Mutating an antibody Fv against the sulfur carrier protein ThiS

The starting design was an antibody Fv modelled against ThiS from Gammaproteobacteria, sitting over an acidic helix and the loops on either side. The structures here were computed, and every verdict on binding is a prediction from those models, not a measurement.

Target: MEVRLNGETQTFSDNLTVAGVLEELGYDEHGVRVVRNGERVPESQFAEVTINHGDRVEIAEDGGGG

Starting design: VH: QVQLVQSGAEVKKPGSSVKVSCKASGGTSNHLVISWVRQAPGQGLEWMGWIQALFGRTNYAQKFQGRVIITADESSNTAYMELNSLKSEDTAVYYCAKDGLYADSRGRKNGTGALAIWGQGTMVTVSS VL: DIVLTQTPLSLPVSLGDQASISCRSSQSLLYSNGNTYLHWYLQKPGQSPKLLIYKVSNRFSGVPDRFSGSGSGTDFTLKISRVEAEDLGVYFCSQKGYGNTYTFGAGTKLELK

Predicted complex (target, then binder):
């Protein structure tokens, strides 16, 4: 699937949850803030919210190395 | 379907450097996220560091900080691990490895949090 | 620093035996999100490690159901209900920490008596 990640088109495996997307990107799921199509996804829902083809996703880390 | 293929064995002298490559093939993702793990002969597994190529992020184990450099070339889908100032105790098999996914009961894919895909390993021998 | 202590370091068995391997963590592996990223690998001679169990008790794809994992907090166990020849090798427990770090136990060699 194709997803707009932080303003750039990226290709992911199909049928991923938010947690699956974070895994493919190598993020710690507890250290990030995720917004999908303008709506925040709380950490408790990372394994339950599916990312779809054409979605707009914003990921930001809380502090640290980058 | 993702496969990791590493460069061949190397024999090095103390004080020199080694650079091991890890090429990823297969899969539908355009992301390169690779951990490096080594294993000295007859010993356990030791995590060295990790790269996330898309954002240029790295993290190194404190033991290797200052000696290890992990890089990536996204155009060739290849990660590299360079270890400098080699000593005899650096003699080991060096693995690259990648996180895996699992399908939940609804068929949605989630992260395992585990290194599910491993390269074949690269033997690096450091001898005088 | 998280230390994983495996016992025993060597486990001699006969084919068909039940086997049990312990992994103890120096501190709790429970994440704030309720997950525990404690994993088990098998490494056969001359091969790369292979993932068996992820997040304490989940069998990875293609892993036979004779393998089971259990535990919580600091104490974890891998069980093999009926050992087969293909199960011989070294078993490692592993944990994923913050910053995508990994640590490994020292390994348990499962070998024939």
């Amino acid at each position: 699937m194709e997803v707009r990640l932080n303003g750039e088109t990226q290709t992911f495996s199909d049928n991923l949850t938010v947690a699956g997307v974070l895994e493919e990107l190598g993020y710690d799921e507890h250290g990030v803030r995720v917004v999908r199509n303008g709506e925040r996804v709380p950490e408790s829902q990372f394994a339950e919210v599916t990312i779809n083809h054409g979605d707009r996703v914003e990921i930001a880390e809380d502090g640290g190395g980058g | 379907q993702v496969q990791l293929v590493q460069s061949g064995a190397e024999v090095k002298k103390p004080g020199s450097s080694v650079k091991v490559s890890c090429k990823a093939s297969g899969g539908t993702s355009n992301h390169l996220v690779i951990s490096w793990v080594r294993q000295a002969p007859g010993q356990g597994l030791e995590w060295m560091g990790w790269i996330q190529a898309l954002f240029g992020r790295t993290n190194y184990a404190q033991k290797f900080q200052g000696r290890v450099i992990i890089t990536a070339d996204e155009s060739s889908n290849t990660a590299y691990m360079e270890l400098n100032s080699l000593k005899s105790e650096d003699t080991a098999v060096y693995y690259c490895a990648k996180d895996g996914l699992y399908a939940d009961s609804r068929g949605r894919k989630n992260g395992t949090g585990a290194l599910a895909i491993w390269g074949q390993g690269t033997m690096v021998t450091v001898s005088s | 620093d998280i230390v994983l202590t495996q016992t025993p370091l060597s486990l001699p068995v006969s084919l068909g035996d039940q086997a049990s391997i312990s992994c103890r963590s120096s501190q709790s592996l429970l994440y704030s999100n309720g997950n525990t990223y404690l994993h088990w690998y098998l490494q056969k001679p001359g091969q790369s490690p292979k993932l068996l169990i992820y997040k304490v008790s989940n069998r990875f794809s293609g892993v036979p159901d004779r393998f089971s994992g259990s535990g919580s907090g600091t104490d974890f166990t891998l069980k093999i209900s009926r050992v087969e020849a293909e199960d011989l090798g070294v078993y490692f427990c592993s944990q994923k920490g913050y910053g995508n770090t990994y640590t490994f136990g020292a390994g348990t060699k499962l070998e024939l008596k």

Numbering is sequential along each chain. Binder residues are marked VH or VL, and unmarked residues belong to the target.

CDR-H3 ran along target Asn15 to Thr17 and covered the helix at Glu23 and Glu24. CDR-H1 and CDR-H2 met the patch around Phe12, Leu25 and Tyr27, while VL faced Asp28 to His30. Below, the parent means the best design so far.

VH H31N + VL N33D was predicted to disfavor binding. VH His31 had packed against Gln10, Phe12 and Leu25 and hydrogen-bonded to the Thr11 backbone, whereas asparagine only grazed them. VL Asp33 lost a hydrogen bond to Glu29 and put negative charge beside Glu29 and Glu43. Either mutation could have been responsible.

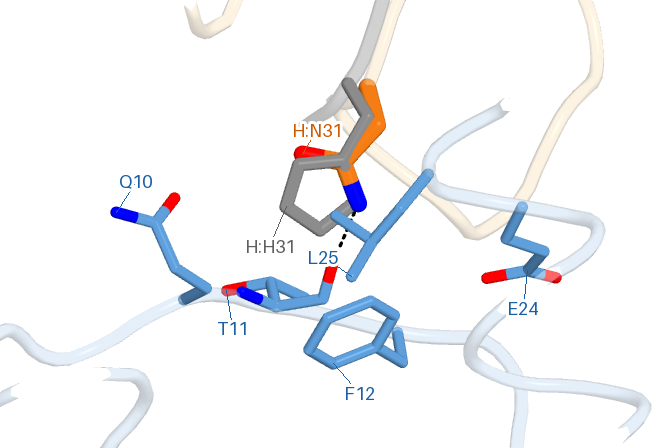
VH H31N near target Gln10, Phe12 and Leu25, with the old side chain gray, the new one orange and target residues blue. These views use one predicted model apiece and draw its polar contacts as dashes; the text counts only contacts that most of the models share.

Predicted binding, given VH G107R + R108Q, stayed about level. VH Arg107 lost glycine's backbone hydrogen bond to Asn15, and VH Gln108 gave up the Glu48 salt bridge to rest against Asn15. VH Arg106 picked up contacts with Ala47 and Glu48, which may have compensated.

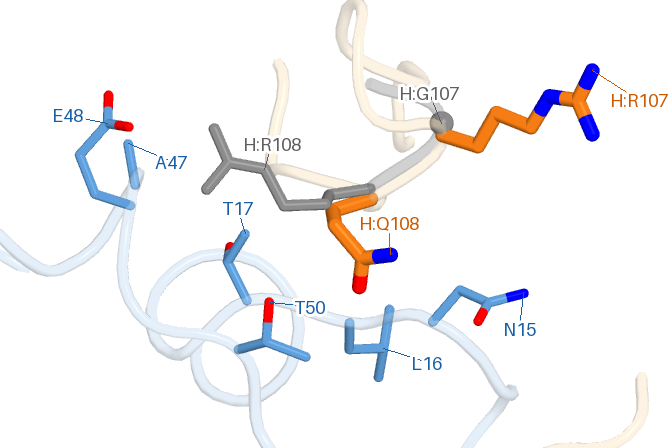
VH G107R + R108Q near target Asn15, Thr17 and Glu48.

With VH R57T + L101N, modelled binding deteriorated versus the parent. Threonine dropped the salt bridge from VH Arg57 to Glu61, and asparagine merely brushed Glu23 and Glu24, where VH Leu101 had packed. The two losses could not be weighed separately.

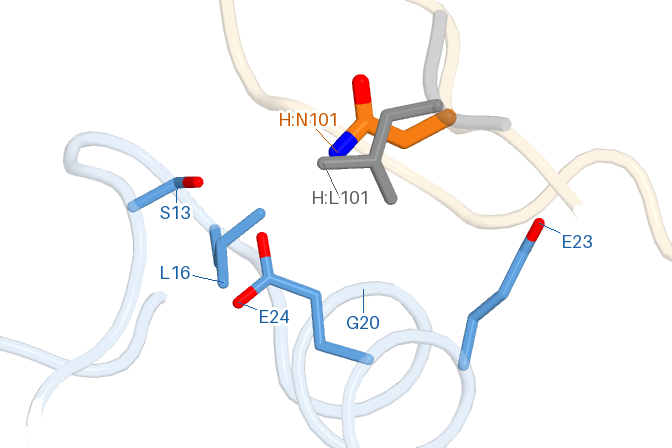
VH L101N near target Leu16, Glu23 and Glu24.

With the parent as baseline, VH H31D + L101H lowered predicted affinity. VH Asp31 exchanged histidine's packing and hydrogen bond for a like charge near Glu24. VH His101 still lay against the helix and bonded to the Gly20 backbone, so the aspartate looked the likelier cause, though neither was tested alone.

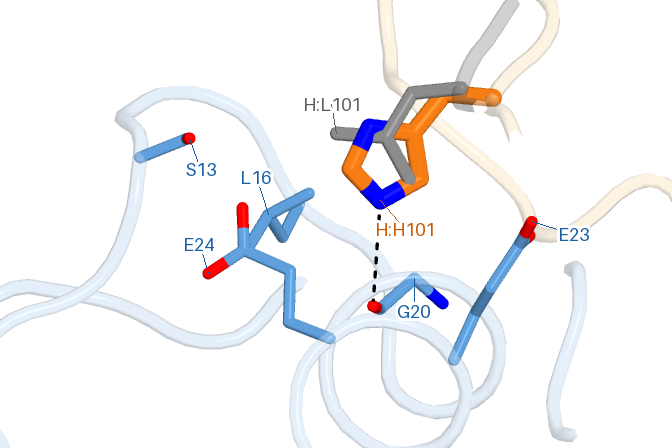
VH L101H near target Leu16, Gly20 and Glu24.

VH V33N had a roughly neutral influence on computed binding. Valine's packing against Leu25 and Gly26 gave way to a hydrogen bond with the Glu23 backbone. Neighbouring contacts were both gained and lost, suggesting an even trade.

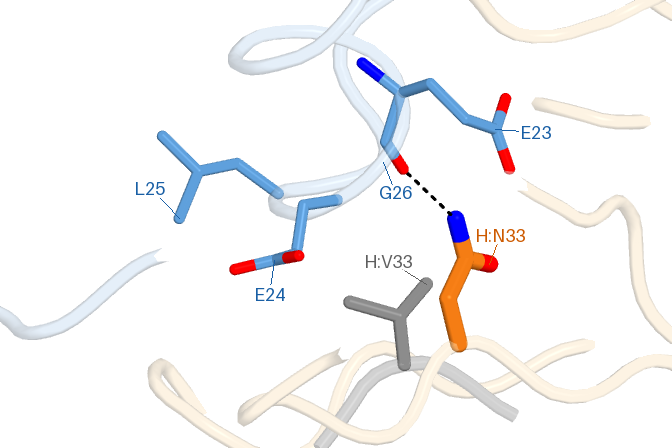
VH V33N near target Glu23, Leu25 and Gly26.

Expected binding stayed about level with VL Y37L. Leucine could not replace the tyrosine's hydrogen bond to Glu29 and found no lasting contact, so that bond appeared dispensable.

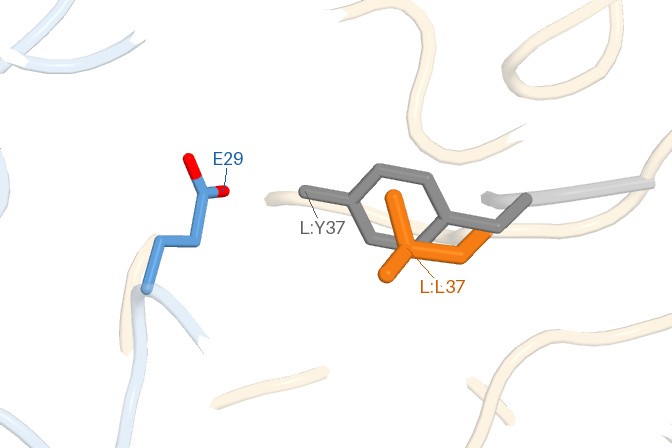
VL Y37L near target Glu29.

For VH V33S + T112Q, predicted binding fell below the parent's. Serine hydrogen-bonded to the Gly26 backbone but lost valine's contact with Leu25, while VH position 112 only skimmed Glu23 before and after. V33N had shed that Leu25 contact harmlessly, so the contacts left this drop unexplained.

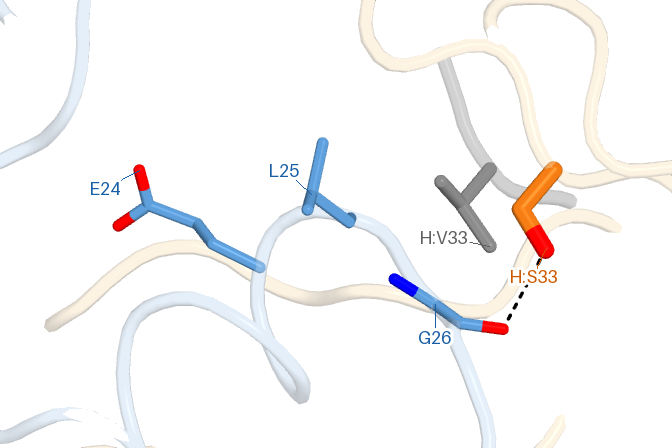
VH V33S near target Leu25 and Gly26.

Relative to the parent, VL G97L kept modelled affinity near baseline. Glycine and leucine alike hardly reached Asp28, and new packing between VH Leu101 and Gly20 made no evident difference.

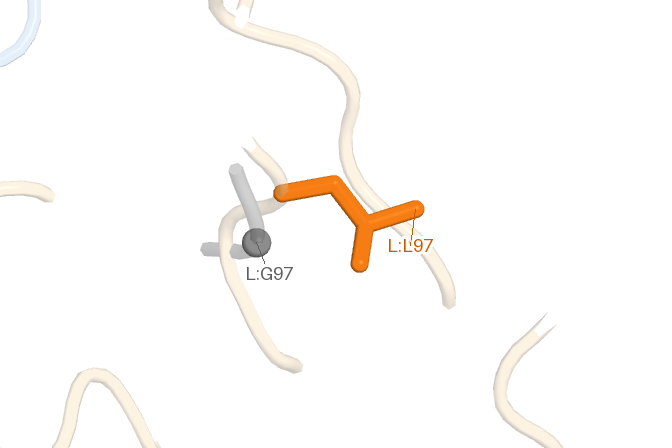
VL G97L, with no target residue close enough to draw.

VH A114R + VL G97R was predicted to disfavor binding strongly. The original small residues had lightly touched Glu23 and Asp28, respectively, and the variant could not be placed reliably on the target. Two bulky arginines may have disturbed the loops, but there were no dependable contacts to confirm it.

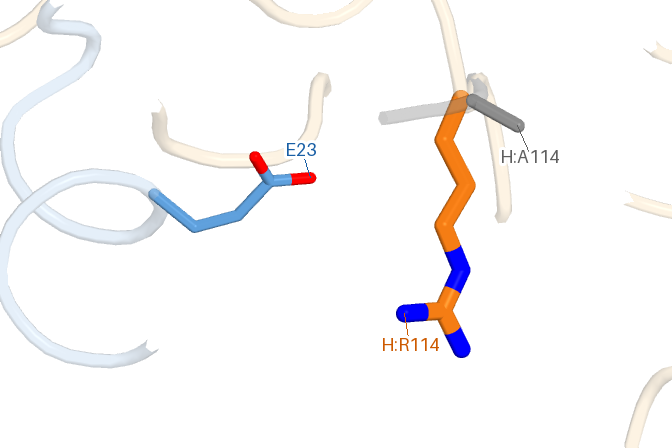
VH A114R laid onto the parent's pose, near target Glu23.

Computed binding, given VH H31V, stayed about level. Valine lost the Gln10 contact and the Thr11 hydrogen bond but still packed against Phe12 and Leu25. Both earlier variants at this position had lost that packing, which suggested it mattered more than the bond.

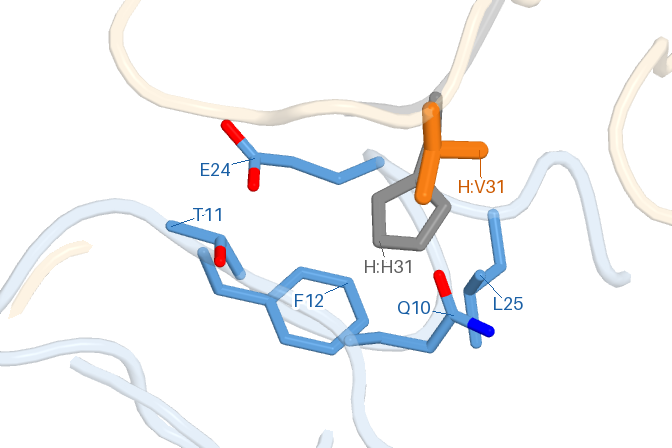
VH H31V near target Thr11, Phe12 and Leu25.

With VH R57I + G100H, predicted binding deteriorated sharply. Isoleucine gave up the Glu61 salt bridge, and histidine made no stable contact where glycine had grazed Glu23. Hydrogen bonds from VH Gly113 to Glu23 and VL Tyr37 to Glu29 also vanished, perhaps because CDR-H3 had to accommodate a ring.

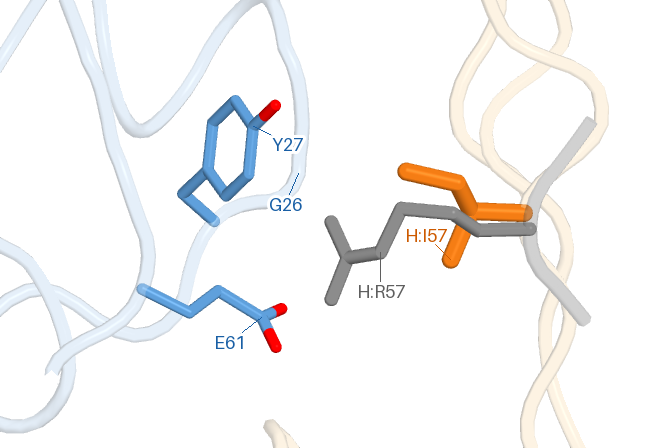
VH R57I near target Tyr27 and Glu61.

Against the parent, VH K109F left expected affinity about unchanged. Side-chain packing moved from Leu16 to Asn15, while the hydrogen bonds to Asn15 and Thr17 survived. These came from the binder's backbone, which probably explained the tolerance.

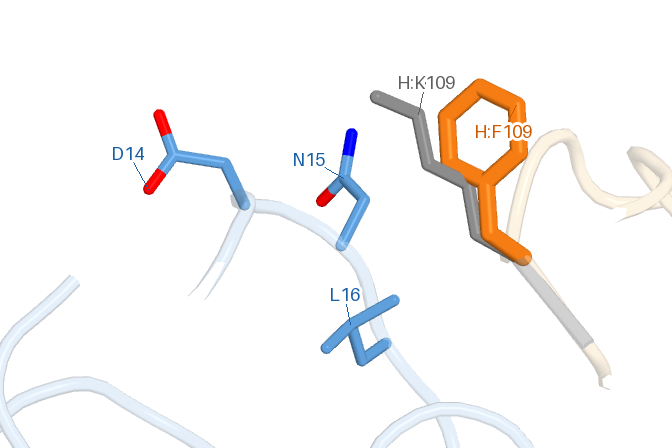
VH K109F near target Asn15 and Leu16.

VH L54I was about neutral for modelled binding. Isoleucine kept the Gln10 contact and added Leu25, while VH Gln52 moved its hydrogen bond from the Leu25 backbone to that of Gly26. A side chain of equal size seemed to fit equally well.

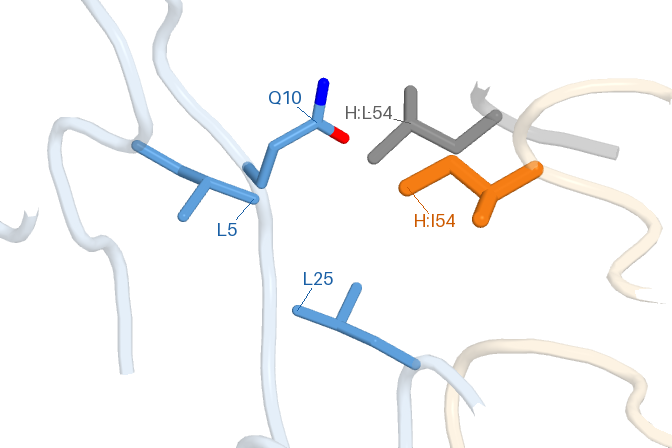
VH L54I near target Gln10 and Leu25.

Predicted binding rose with VH V33N + K109L, and this variant became the parent. VH Asn33 bonded to the Glu23 backbone, this time keeping the packing against Leu25 and Gly26. VH Leu109 retained lysine's backbone bonds and Leu16 contact and added packing against Asn15. Nearby, VH Asn110 and VH Thr112 gained hydrogen bonds to Ala47 and Glu23, respectively. V33N alone had been neutral, so the gain may have come from the leucine or from the combination.

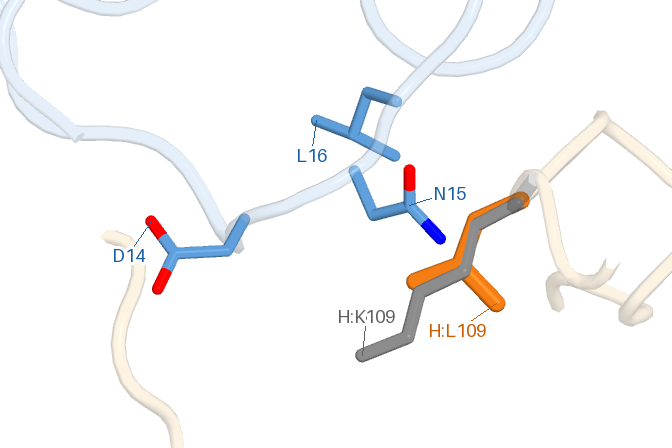
VH K109L near target Asp14, Asn15 and Leu16.

With VH L101Y, computed binding deteriorated versus the new parent. Tyrosine gained a hydrogen bond to Glu24 but lost leucine's contact with Leu16. VH Leu109 also stopped packing against Asn15, and VH Asn110 lost its bond to Ala47, so the larger ring may have unsettled the loop.

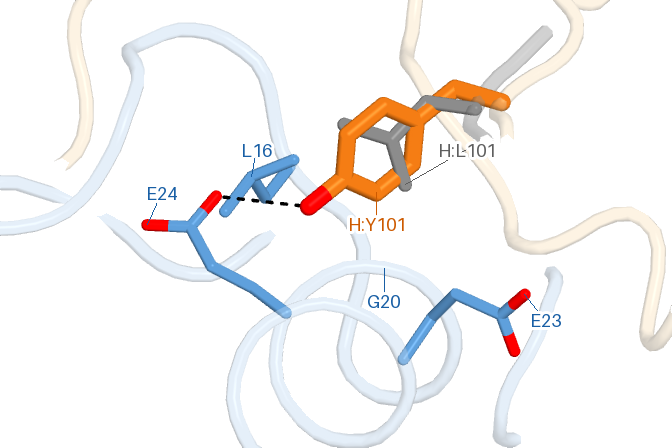
VH L101Y near target Leu16, Gly20 and Glu24.

With the parent as baseline, VH R57L lowered predicted affinity. Leucine scarcely reached Glu61, with which arginine had formed a salt bridge. This isolated the cost of replacing VH Arg57 and suggested that the lost charge pair had contributed to both earlier declines involving it.

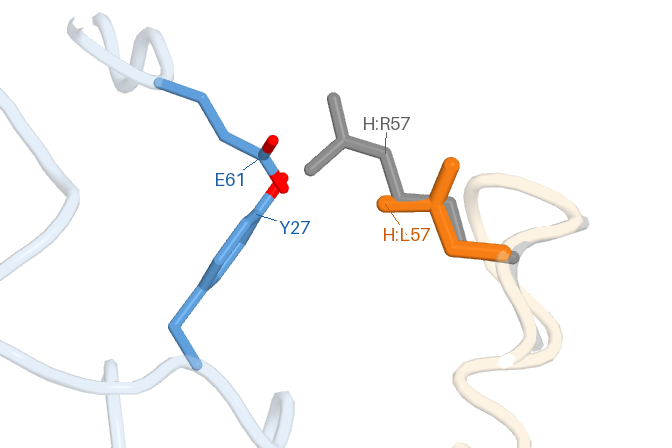
VH R57L near target Tyr27 and Glu61.

VH L54W was predicted to disfavor binding. Tryptophan rested against Gln10 as leucine had, so the contacts gave no explanation. Since isoleucine had been tolerated, excess bulk was a plausible cause.

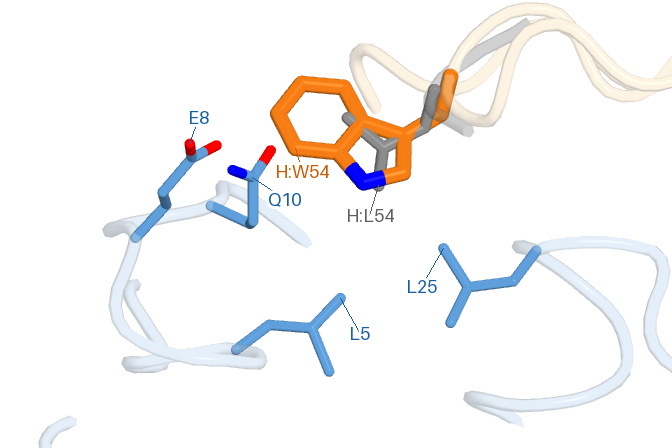
VH L54W near target Leu5, Gln10 and Leu25.

Modelled binding, given VH D99R, rose, and the mutation was kept. Aspartate had held a negative charge beside Glu23, whereas arginine packed there and formed a salt bridge. VH Gln52 and VH Arg57 gained contacts around Leu25 and Tyr27, although VH Asn33 lost its packing and VH Thr112 its Glu23 bond. Turning repulsion into attraction was the likeliest reason for the gain.

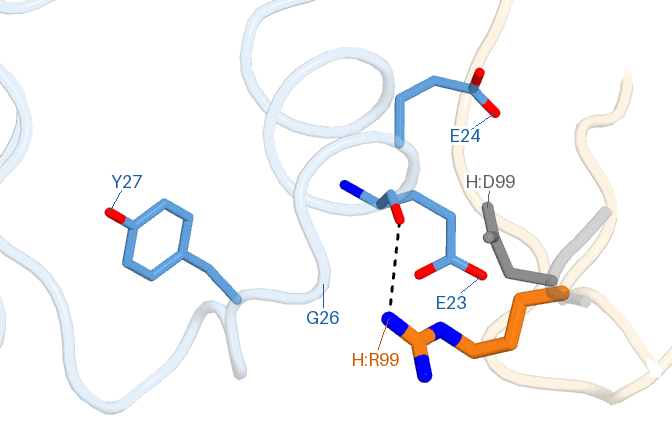
VH D99R near target Glu23, Glu24 and Gly26.

The best design carried VH V33N + D99R + K109L. It was predicted to bind far better than the start, with a confidently modelled interface.

Final design: VH: QVQLVQSGAEVKKPGSSVKVSCKASGGTSNHLNISWVRQAPGQGLEWMGWIQALFGRTNYAQKFQGRVIITADESSNTAYMELNSLKSEDTAVYYCAKRGLYADSRGRLNGTGALAIWGQGTMVTVSS VL: DIVLTQTPLSLPVSLGDQASISCRSSQSLLYSNGNTYLHWYLQKPGQSPKLLIYKVSNRFSGVPDRFSGSGSGTDFTLKISRVEAEDLGVYFCSQKGYGNTYTFGAGTKLELK

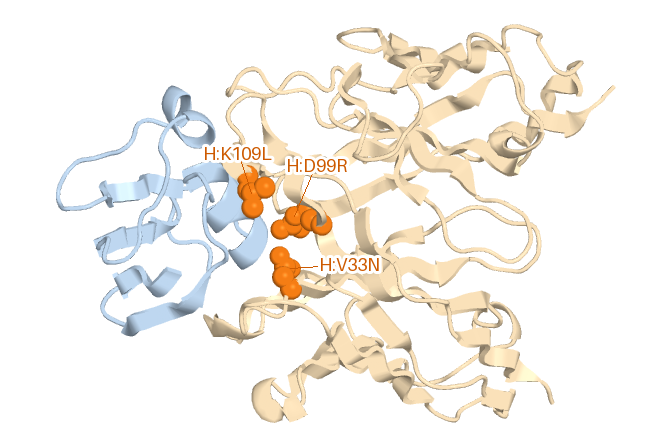
The whole final complex, with the target pale blue, the binder pale orange and the side chains that differ from the start as orange spheres.

Overall, the predictions favored positive charge placed directly against this target's carboxylates, with VH Arg99 at Glu23 and VH Arg57 at Glu61. They also favored moderately sized side chains for packing: leucine at VH 101 on the helix, leucine or isoleucine at VH 54 by Gln10, and histidine or valine at VH 31 over Phe12 and Leu25. VH Leu109, its backbone bonded to Asn15 and Thr17, was favored together with VH Asn33 reaching the Glu23 backbone.

The models argued against large aromatics at VH 54 and VH 101, removing VH Arg57, and acidic residues facing the target's glutamates. Bulky replacements for the small VH Gly100 and VH Ala114 also looked risky, although each was seen only alongside a second mutation.